# Interface mutations in a minibinder against a VapC family toxin

The target is a type II toxin-antitoxin system VapC family toxin from Chromatiales.

Target sequence: MHYLLDTSIIIAAIRGDTQQIRDKLDTTSLSEIVLSPVVMGELELSVENRQCPEINRARLDYLVEGLRLKPINAETSLQYGAIRAELERLGAPIDSNDCWIAAQALELEAILVTADVDAFSRVPGLVVENWLVETW

Starting binder sequence: DQEVARKAAEVLEDWMLGDIPQEDNREFNRVLDAYERNPTPETRQRYLDVAERVKRRAAENRRARAAA

Predicted structure:
């Protein structure tokens, strides 16, 4: 089983915000976690926005070293178009980055791990988990 | 500032291995955040002092777990 962690979950893992995050990471091999280029771009922005970016650079580099970066490809693009069209028809548009992340999760048949379950629950076929302690 | 960065990665490693209690990790994040918000010699030294204490306790926890 593969897990795609969104940006907020990776940041929470770096900080150790909850016991649940550590418990999930204990039971999940890093080889089961896939990294999206979109999530990586958001993480790189987060590092650049810090007053002391070298601290978060070191923590990010440690965490992502063993993760598998999966490129976006033509199949991802097909999923993107389908998701975006469906949600726009329903009057509930999704952020562009979130749409790419969802599309990649569907392409890879991965579970998307996110704190924003409401945003992603409307995507047909997407399995979503929240690894933070509060609400599921 | 490579020492500050290295300590952060080392504490994260110990946390990922389960050697750091949640409260110690929260204290580490608090002093790290204070240093990032106001990087002075005093906030830097407090960060490093807490990091060393957390790492020492993690090593003690690891040793105790191996002996059990």

None of these binders has been made or assayed; all structures and binding effects are computed predictions.

## Round 1: E13R

E13, in binder helix 1, rests against target Y62 and is changed to arginine. The variant's predicted affinity is higher than that of the starting design, and E13R is carried forward.

R13 still lies against target Y62. Binder L12 gains contact with target L63, binder W15 hydrogen-bonds to the backbone of target A13, and binder M16 moves from target L25 to L30. Arginine may suit the aromatic ring better than glutamate does, although the neighbouring adjustments could also contribute.

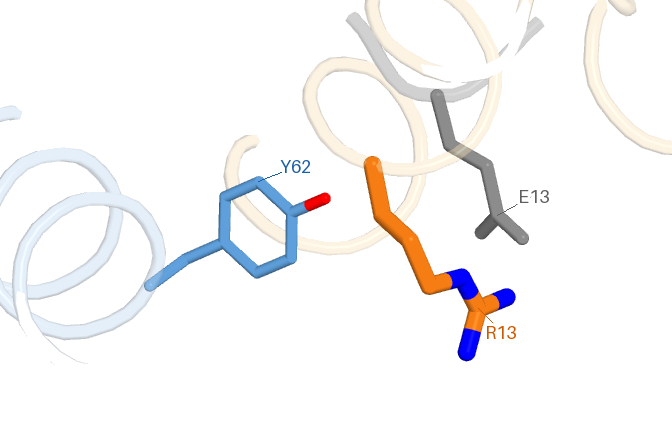
E13R beside target Y62, with the old side chain in gray, the new one in orange and target residues in blue. In every panel, a dashed line is a polar contact in that particular model; the text follows the consensus of the predictions, so the two can differ.

## Round 2: A5S, R13V and Q22E

In binder helix 1, A5 contacts target E54 and R13 contacts target Y62. Q22, in helix 2, hydrogen-bonds to the target backbone at G16 and T18. Together, A5S, R13V and Q22E are expected to weaken the complex greatly, and they are discarded.

The variant cannot be placed reliably on the target. Losing R13 or bringing a negative charge near target D17 may be responsible, but the effects cannot be separated.

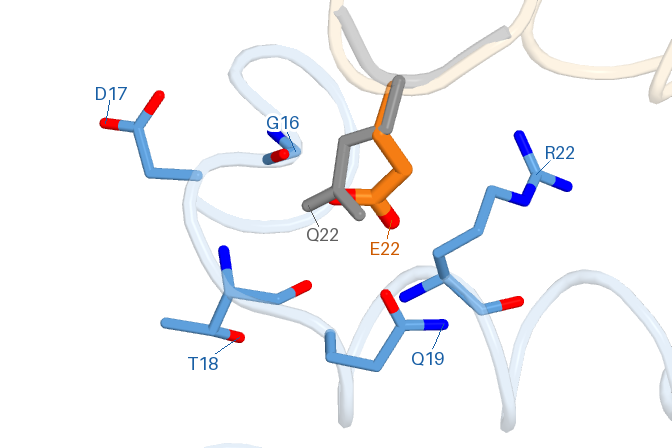
Q22E, overlaid on the earlier design's pose, near target G16, D17, T18, Q19 and R22.

## Round 3: A5S, N29W and L32I

A5S again alters the contact with target E54, now alongside N29W and L32I in binder helix 2. N29 lies against target R15 and hydrogen-bonds to its backbone, while L32 touches target I55. For the modelled complex, the combination is a strongly affinity-reducing change and is not kept.

No dependable binding geometry emerges. A bulky tryptophan may crowd target R15, and serine and isoleucine both favour helices less than the residues they replace, but no single cause is isolated.

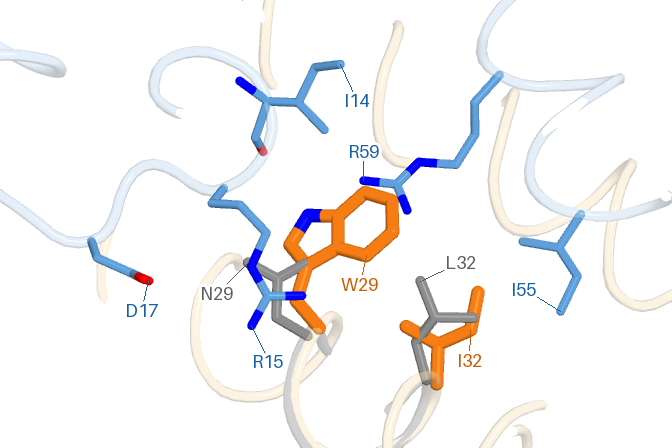
N29W and L32I, superimposed on the earlier design's pose, near target R15, I55 and R59.

## Round 4: L32E

Binder L32, which makes a nonpolar contact with target I55, becomes glutamate. Given this mutation, the binder is predicted to bind worse than the best design so far, so leucine stays.

E32 still touches target I55 and forms a salt bridge with target R59, and binder N29 gains a hydrogen bond to target D17. However, binder A8 shifts from target R59 to I55, and binder E36 loses its hydrogen bond to target N56. The salt bridge probably does not repay the cost of stripping water from a charge beside a hydrophobic residue.

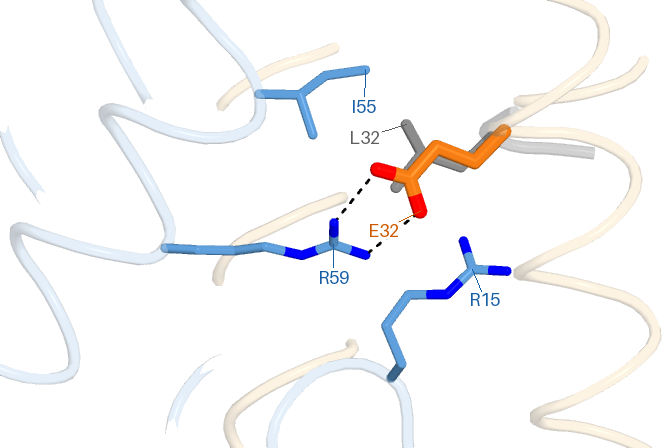
L32E with target R15, I55 and R59.

## Round 5: A8E

A8, in binder helix 1, sits against target R59 and is replaced by glutamate. Compared with the best design so far, A8E is predicted to reduce affinity sharply, and it is dropped.

The binder's placement becomes uncertain. Although glutamate complements arginine in charge, the helix probably approaches the target too closely here to fit a long side chain.

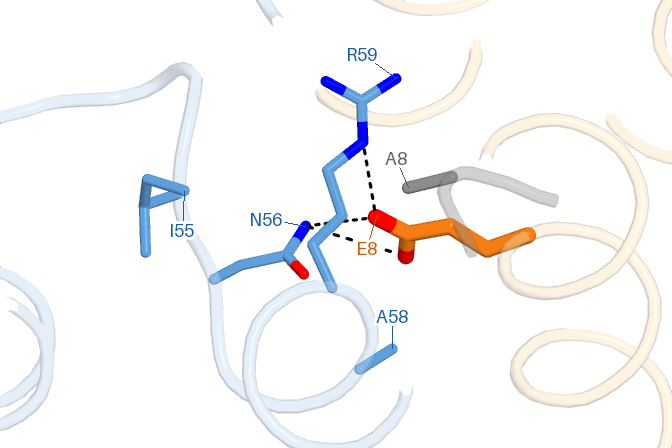
A8E with target I55, N56, A58 and R59.

## Round 6: N25Y

N25, in binder helix 2, hydrogen-bonds to the backbone of target R15 and is changed to tyrosine. Checked in silico, N25Y looks about level with the best design so far and is not adopted.

Y25 lies across target R15 and G16 and hydrogen-bonds to target R59 and the I14 backbone. Binder N29 also bonds to target R59, and binder M16 reaches target L25. Meanwhile, binder L12 loses target L63, and binder W15 loses target A13 and L25. The gains and losses may cancel.

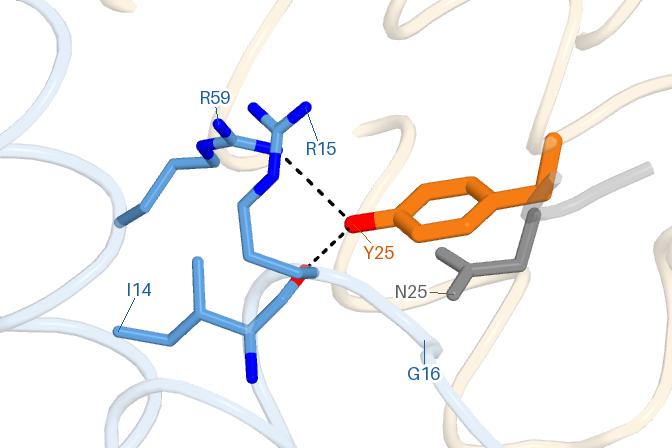
N25Y with target I14, R15, G16 and R59.

## Round 7: V4E

V4, near the start of binder helix 1, contacts target I55 and becomes glutamate. The variant's modelled affinity appears higher than that of the best design so far, and V4E joins E13R.

E4 keeps the contact with target I55. The backbone of binder D1 now hydrogen-bonds to target E54, and the gains and losses at binder L12, W15, M16 and N29 seen in round 6 recur. Glutamate may touch the isoleucine with its methylene groups while leaving its charge in water, and a negative charge often stabilises the N-terminal end of a helix.

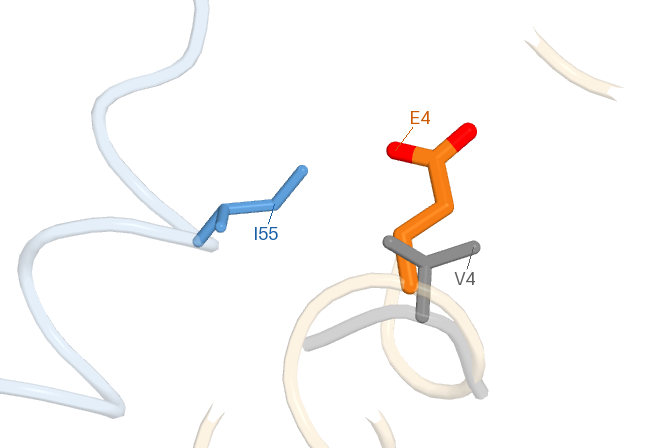
V4E beside target I55.

## Round 8: D1L, E4P and Y47E

Binder D1, at the N-terminus, hydrogen-bonds through its backbone to target E54. Binder E4 and Y47, the latter in helix 3, both touch target I55. The combination of D1L, E4P and Y47E is expected to weaken the complex severely and is set aside.

The prediction yields no trustworthy arrangement. Plausible causes include the loss of the N-terminal acidic residues, distortion by proline, and a charge replacing an aromatic ring beside target I55.

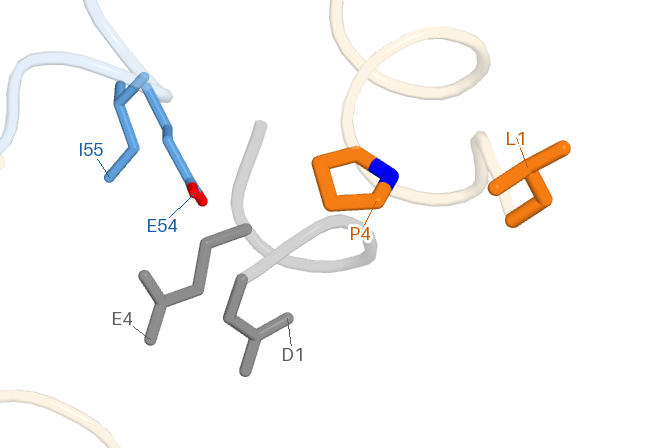
E4P and D1L, overlaid on the earlier design's pose, near target E54 and I55.

## Round 9: W15Y

W15, in binder helix 1, rests on target G16 and R22, and its backbone hydrogen-bonds to that arginine. It is replaced by tyrosine. In the modelled complex, W15Y is a strongly affinity-reducing change, and the best design so far is unchanged.

Y15 preserves these contacts and adds a hydrogen bond to the backbone of target G16. The contacts therefore do not explain the loss.

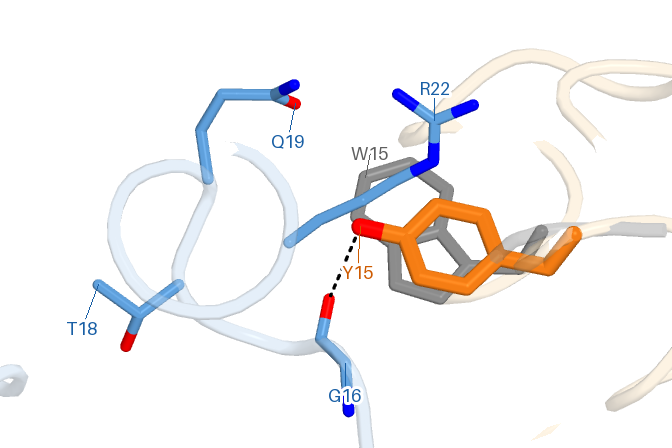
W15Y with target G16, T18, Q19 and R22.

## Round 10: E4Q

Binder E4, which lies against target I55, is exchanged for its neutral counterpart, glutamine. With E4Q, the binder is expected to bind far worse, so glutamate is retained.

The binder shifts, and Q4 has no persistent contact with the target. Binder D1, L32 and D33 lose their interactions with target E54, I55 and R15, respectively. Because the side chains are similar in size, glutamate's charge probably matters. Uncharged valine also held the contact, perhaps through hydrophobicity, and glutamine offers neither property.

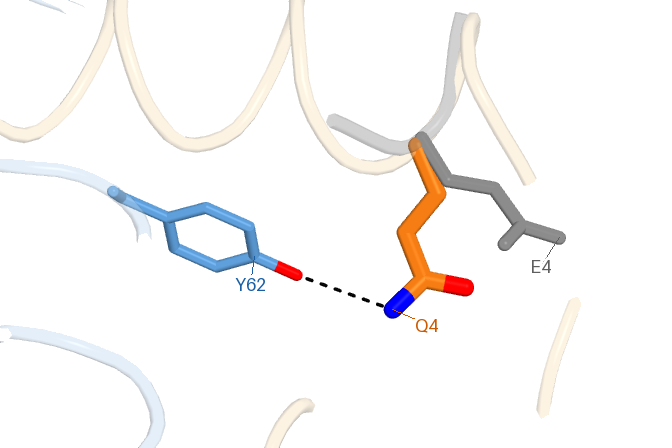
E4Q, with the earlier binder superimposed on the new pose and target Y62 drawn.

## Round 11: N25Y

N25Y is now applied to the binder carrying V4E and E13R, in which N25 still hydrogen-bonds to the backbone of target R15. Compared with the best design so far, the mutation is predicted to leave affinity about the same, and it is not taken up.

Y25 again covers target R15 and G16 and bonds to target R59 and the I14 backbone. This time nothing is lost elsewhere, suggesting that tyrosine's contacts are by themselves worth roughly as much as the asparagine bond they replace.

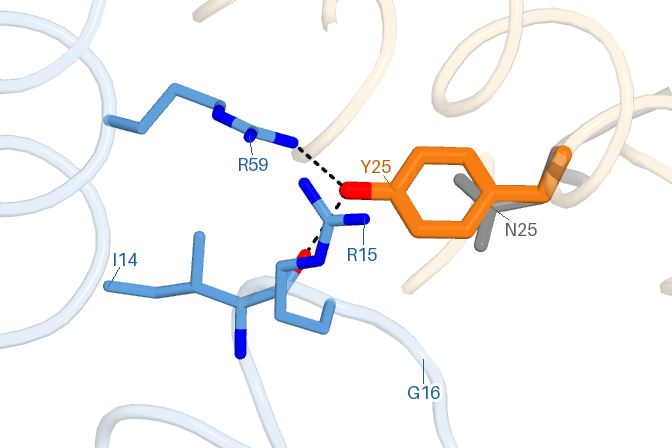
N25Y beside target I14, R15, G16 and R59.

## Round 12: A5E, R26H and D33E

Binder A5 only grazes target E54, I55 and A58. In binder helix 2, R26 lightly contacts target D17, and D33 forms a salt bridge with target R15. Evaluated in silico, the set of A5E, R26H and D33E looks like a major downgrade and is discarded.

No well-defined complex is obtained. Binder E5 could be crowded or repelled by target E54, and the longer E33 could misalign the salt bridge, but neither is tested alone.

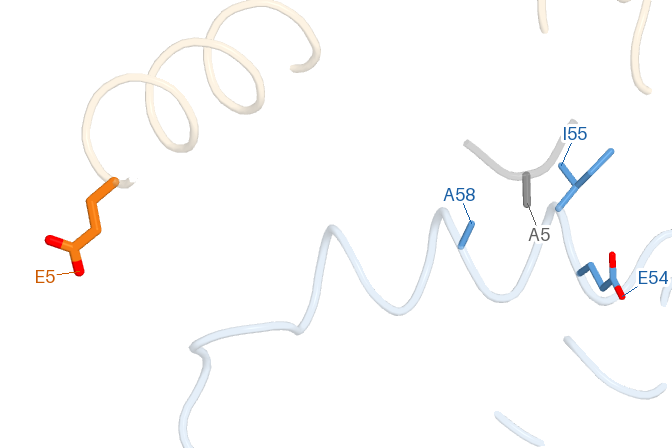
A5E, overlaid on the earlier design's pose, near target E54, I55 and A58.

## Round 13: D1Y, A5Q and L12K

The backbone of binder D1 bonds to target E54, and binder A5 brushes target E54, I55 and A58. L12, in binder helix 1, nestles among target I14, R59 and Y62. With D1Y, A5Q and L12K, computed affinity appears far lower than that of the best design so far, and none is kept.

The binding mode is unresolved. Lysine would put a positive charge in a largely nonpolar site beside target R59, a plausible penalty, although the other mutations may share responsibility.

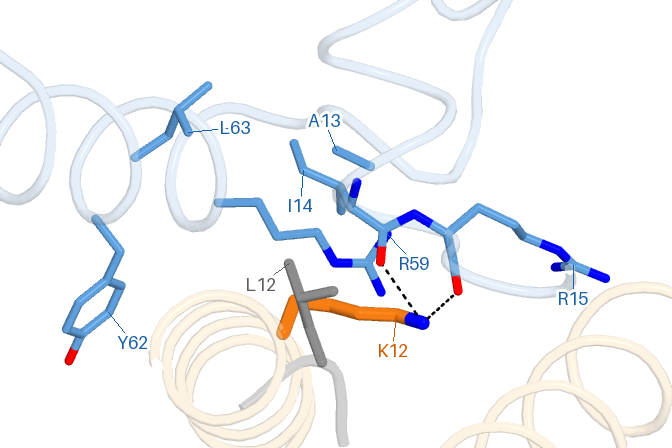
L12K with target I14, R59, Y62 and L63 among the surrounding residues.

## Round 14: E4G, Q22R and L32Y

Binder E4 and L32 both contact target I55, while binder Q22 skims the target from G16 to Q19. Jointly, E4G, Q22R and L32Y are expected to make the complex much weaker, and they are not retained.

The variant finds no reliable position on the target. Glycine removes the charge at position 4 and may loosen the helix, and tyrosine may be too large at position 32. The contribution of each mutation is unknown.

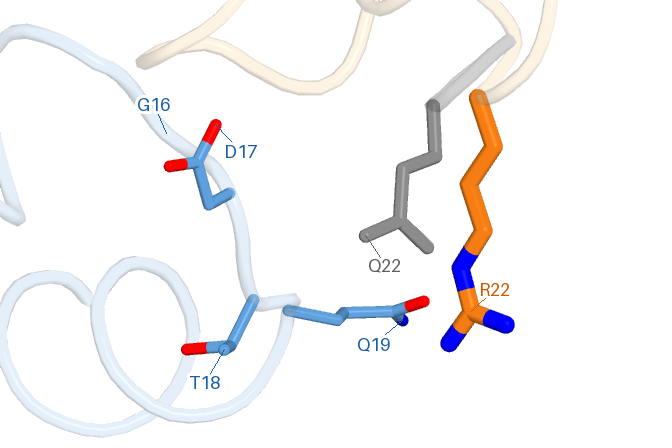
Q22R, superimposed on the earlier design's pose, near target G16, D17, T18 and Q19.

## Round 15: W15Y, N25Y and N29Q

Binder W15 contacts target G16 and R22, and binder N25 and N29 hydrogen-bond to the backbone of target R15. N29 also lies against that arginine and bonds to target R59. For the modelled complex, W15Y, N25Y and N29Q together are an affinity-enhancing change, and all are carried forward.

Y15 stays against target G16 and R22, but the backbone hydrogen bond to R22 now comes from binder M16. Y25 makes the same contacts as in round 11. Q29 still touches target R15 and bonds to target R59, without the backbone bond, and binder Q22 settles against target Q19.

Alone, W15Y is strongly unfavourable and N25Y is neutral, while N29Q is never tried singly. The side chains may accommodate one another around target residues I14 to G16, but the gain cannot be assigned to any one of them.

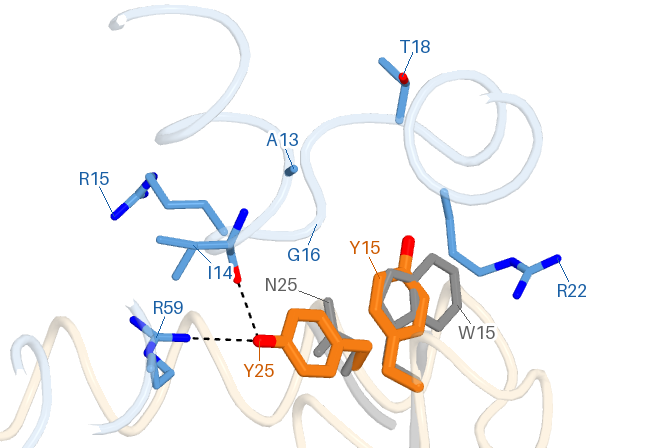
W15Y and N25Y near target I14, R15, G16, R22 and R59.

## Round 16: E36Q

E36, in binder helix 2, lies along the target loop of R50, Q51 and C52. It forms a salt bridge with target R50 and hydrogen-bonds to target N56 and the C52 backbone. If given E36Q, the binder is predicted to bind far worse, so E36 stays.

The modelled placement is no longer dependable. Glutamine has a similar shape and can still hydrogen-bond, so the loss suggests that this site needs the charged carboxylate.

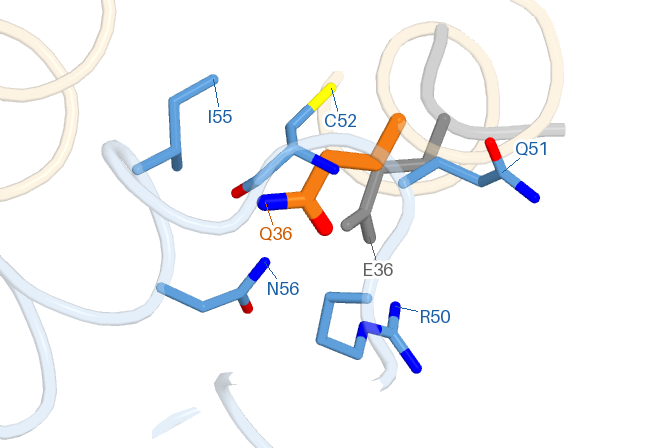
E36Q, overlaid on the earlier design's pose, near target R50, Q51, C52, I55 and N56.

## Round 17: E36I

Binder E36, with its salt bridge to target R50 and hydrogen bonds to target C52 and N56, is changed to isoleucine. Compared with the best design so far, E36I is predicted to reduce affinity greatly, and it is rejected.

Again, no convincing complex results. Isoleucine can supply neither the charge nor the hydrogen bonds, and nonpolar contact apparently cannot substitute for them.

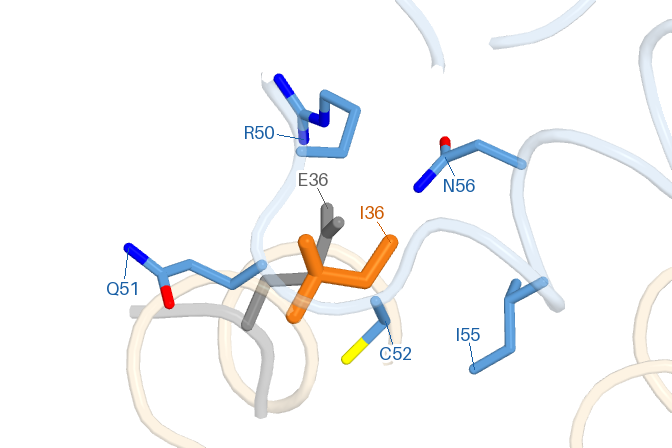
E36I, superimposed on the earlier design's pose, near target R50, Q51, C52, I55 and N56.

## Final design

The best design overall comes from round 15 and carries V4E, E13R, W15Y, N25Y and N29Q. It is predicted to bind far better than the starting design, and its interface is modelled with confidence.

Final binder sequence: DQEEARKAAEVLRDYMLGDIPQEDYREFQRVLDAYERNPTPETRQRYLDVAERVKRRAAENRRARAAA

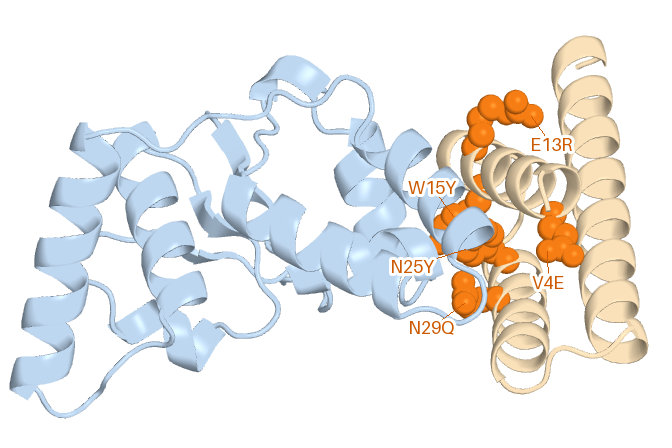
The final complex, with the target in pale blue, the binder in pale orange and side chains that differ from the start as orange spheres.

## What the target wants from a binder

In binder helix 1, the predictions favour glutamate at position 4 beside target I55, a small alanine at 8 against target R59, and arginine at 13 against target Y62. Binder L12 and M16 supply nonpolar contact around target Y62, although neither is varied alone.

In helix 2, they favour glutamate at 36, facing target R50, C52 and N56, and a hydrophobic leucine at 32, which joins binder Y35 and Y47 around target I55. Binder R26 and D33 form salt bridges with target D17 and R15, respectively, but their individual value is untested. Around target R15 and G16, binder Y15, Y25 and Q29 are favoured as a set.

The predictions argue against glutamate at binder positions 8 or 32, despite the nearby target R59. They also disfavour glutamine at 4, removal of the carboxylate at 36, and tyrosine at 15 without the accompanying changes.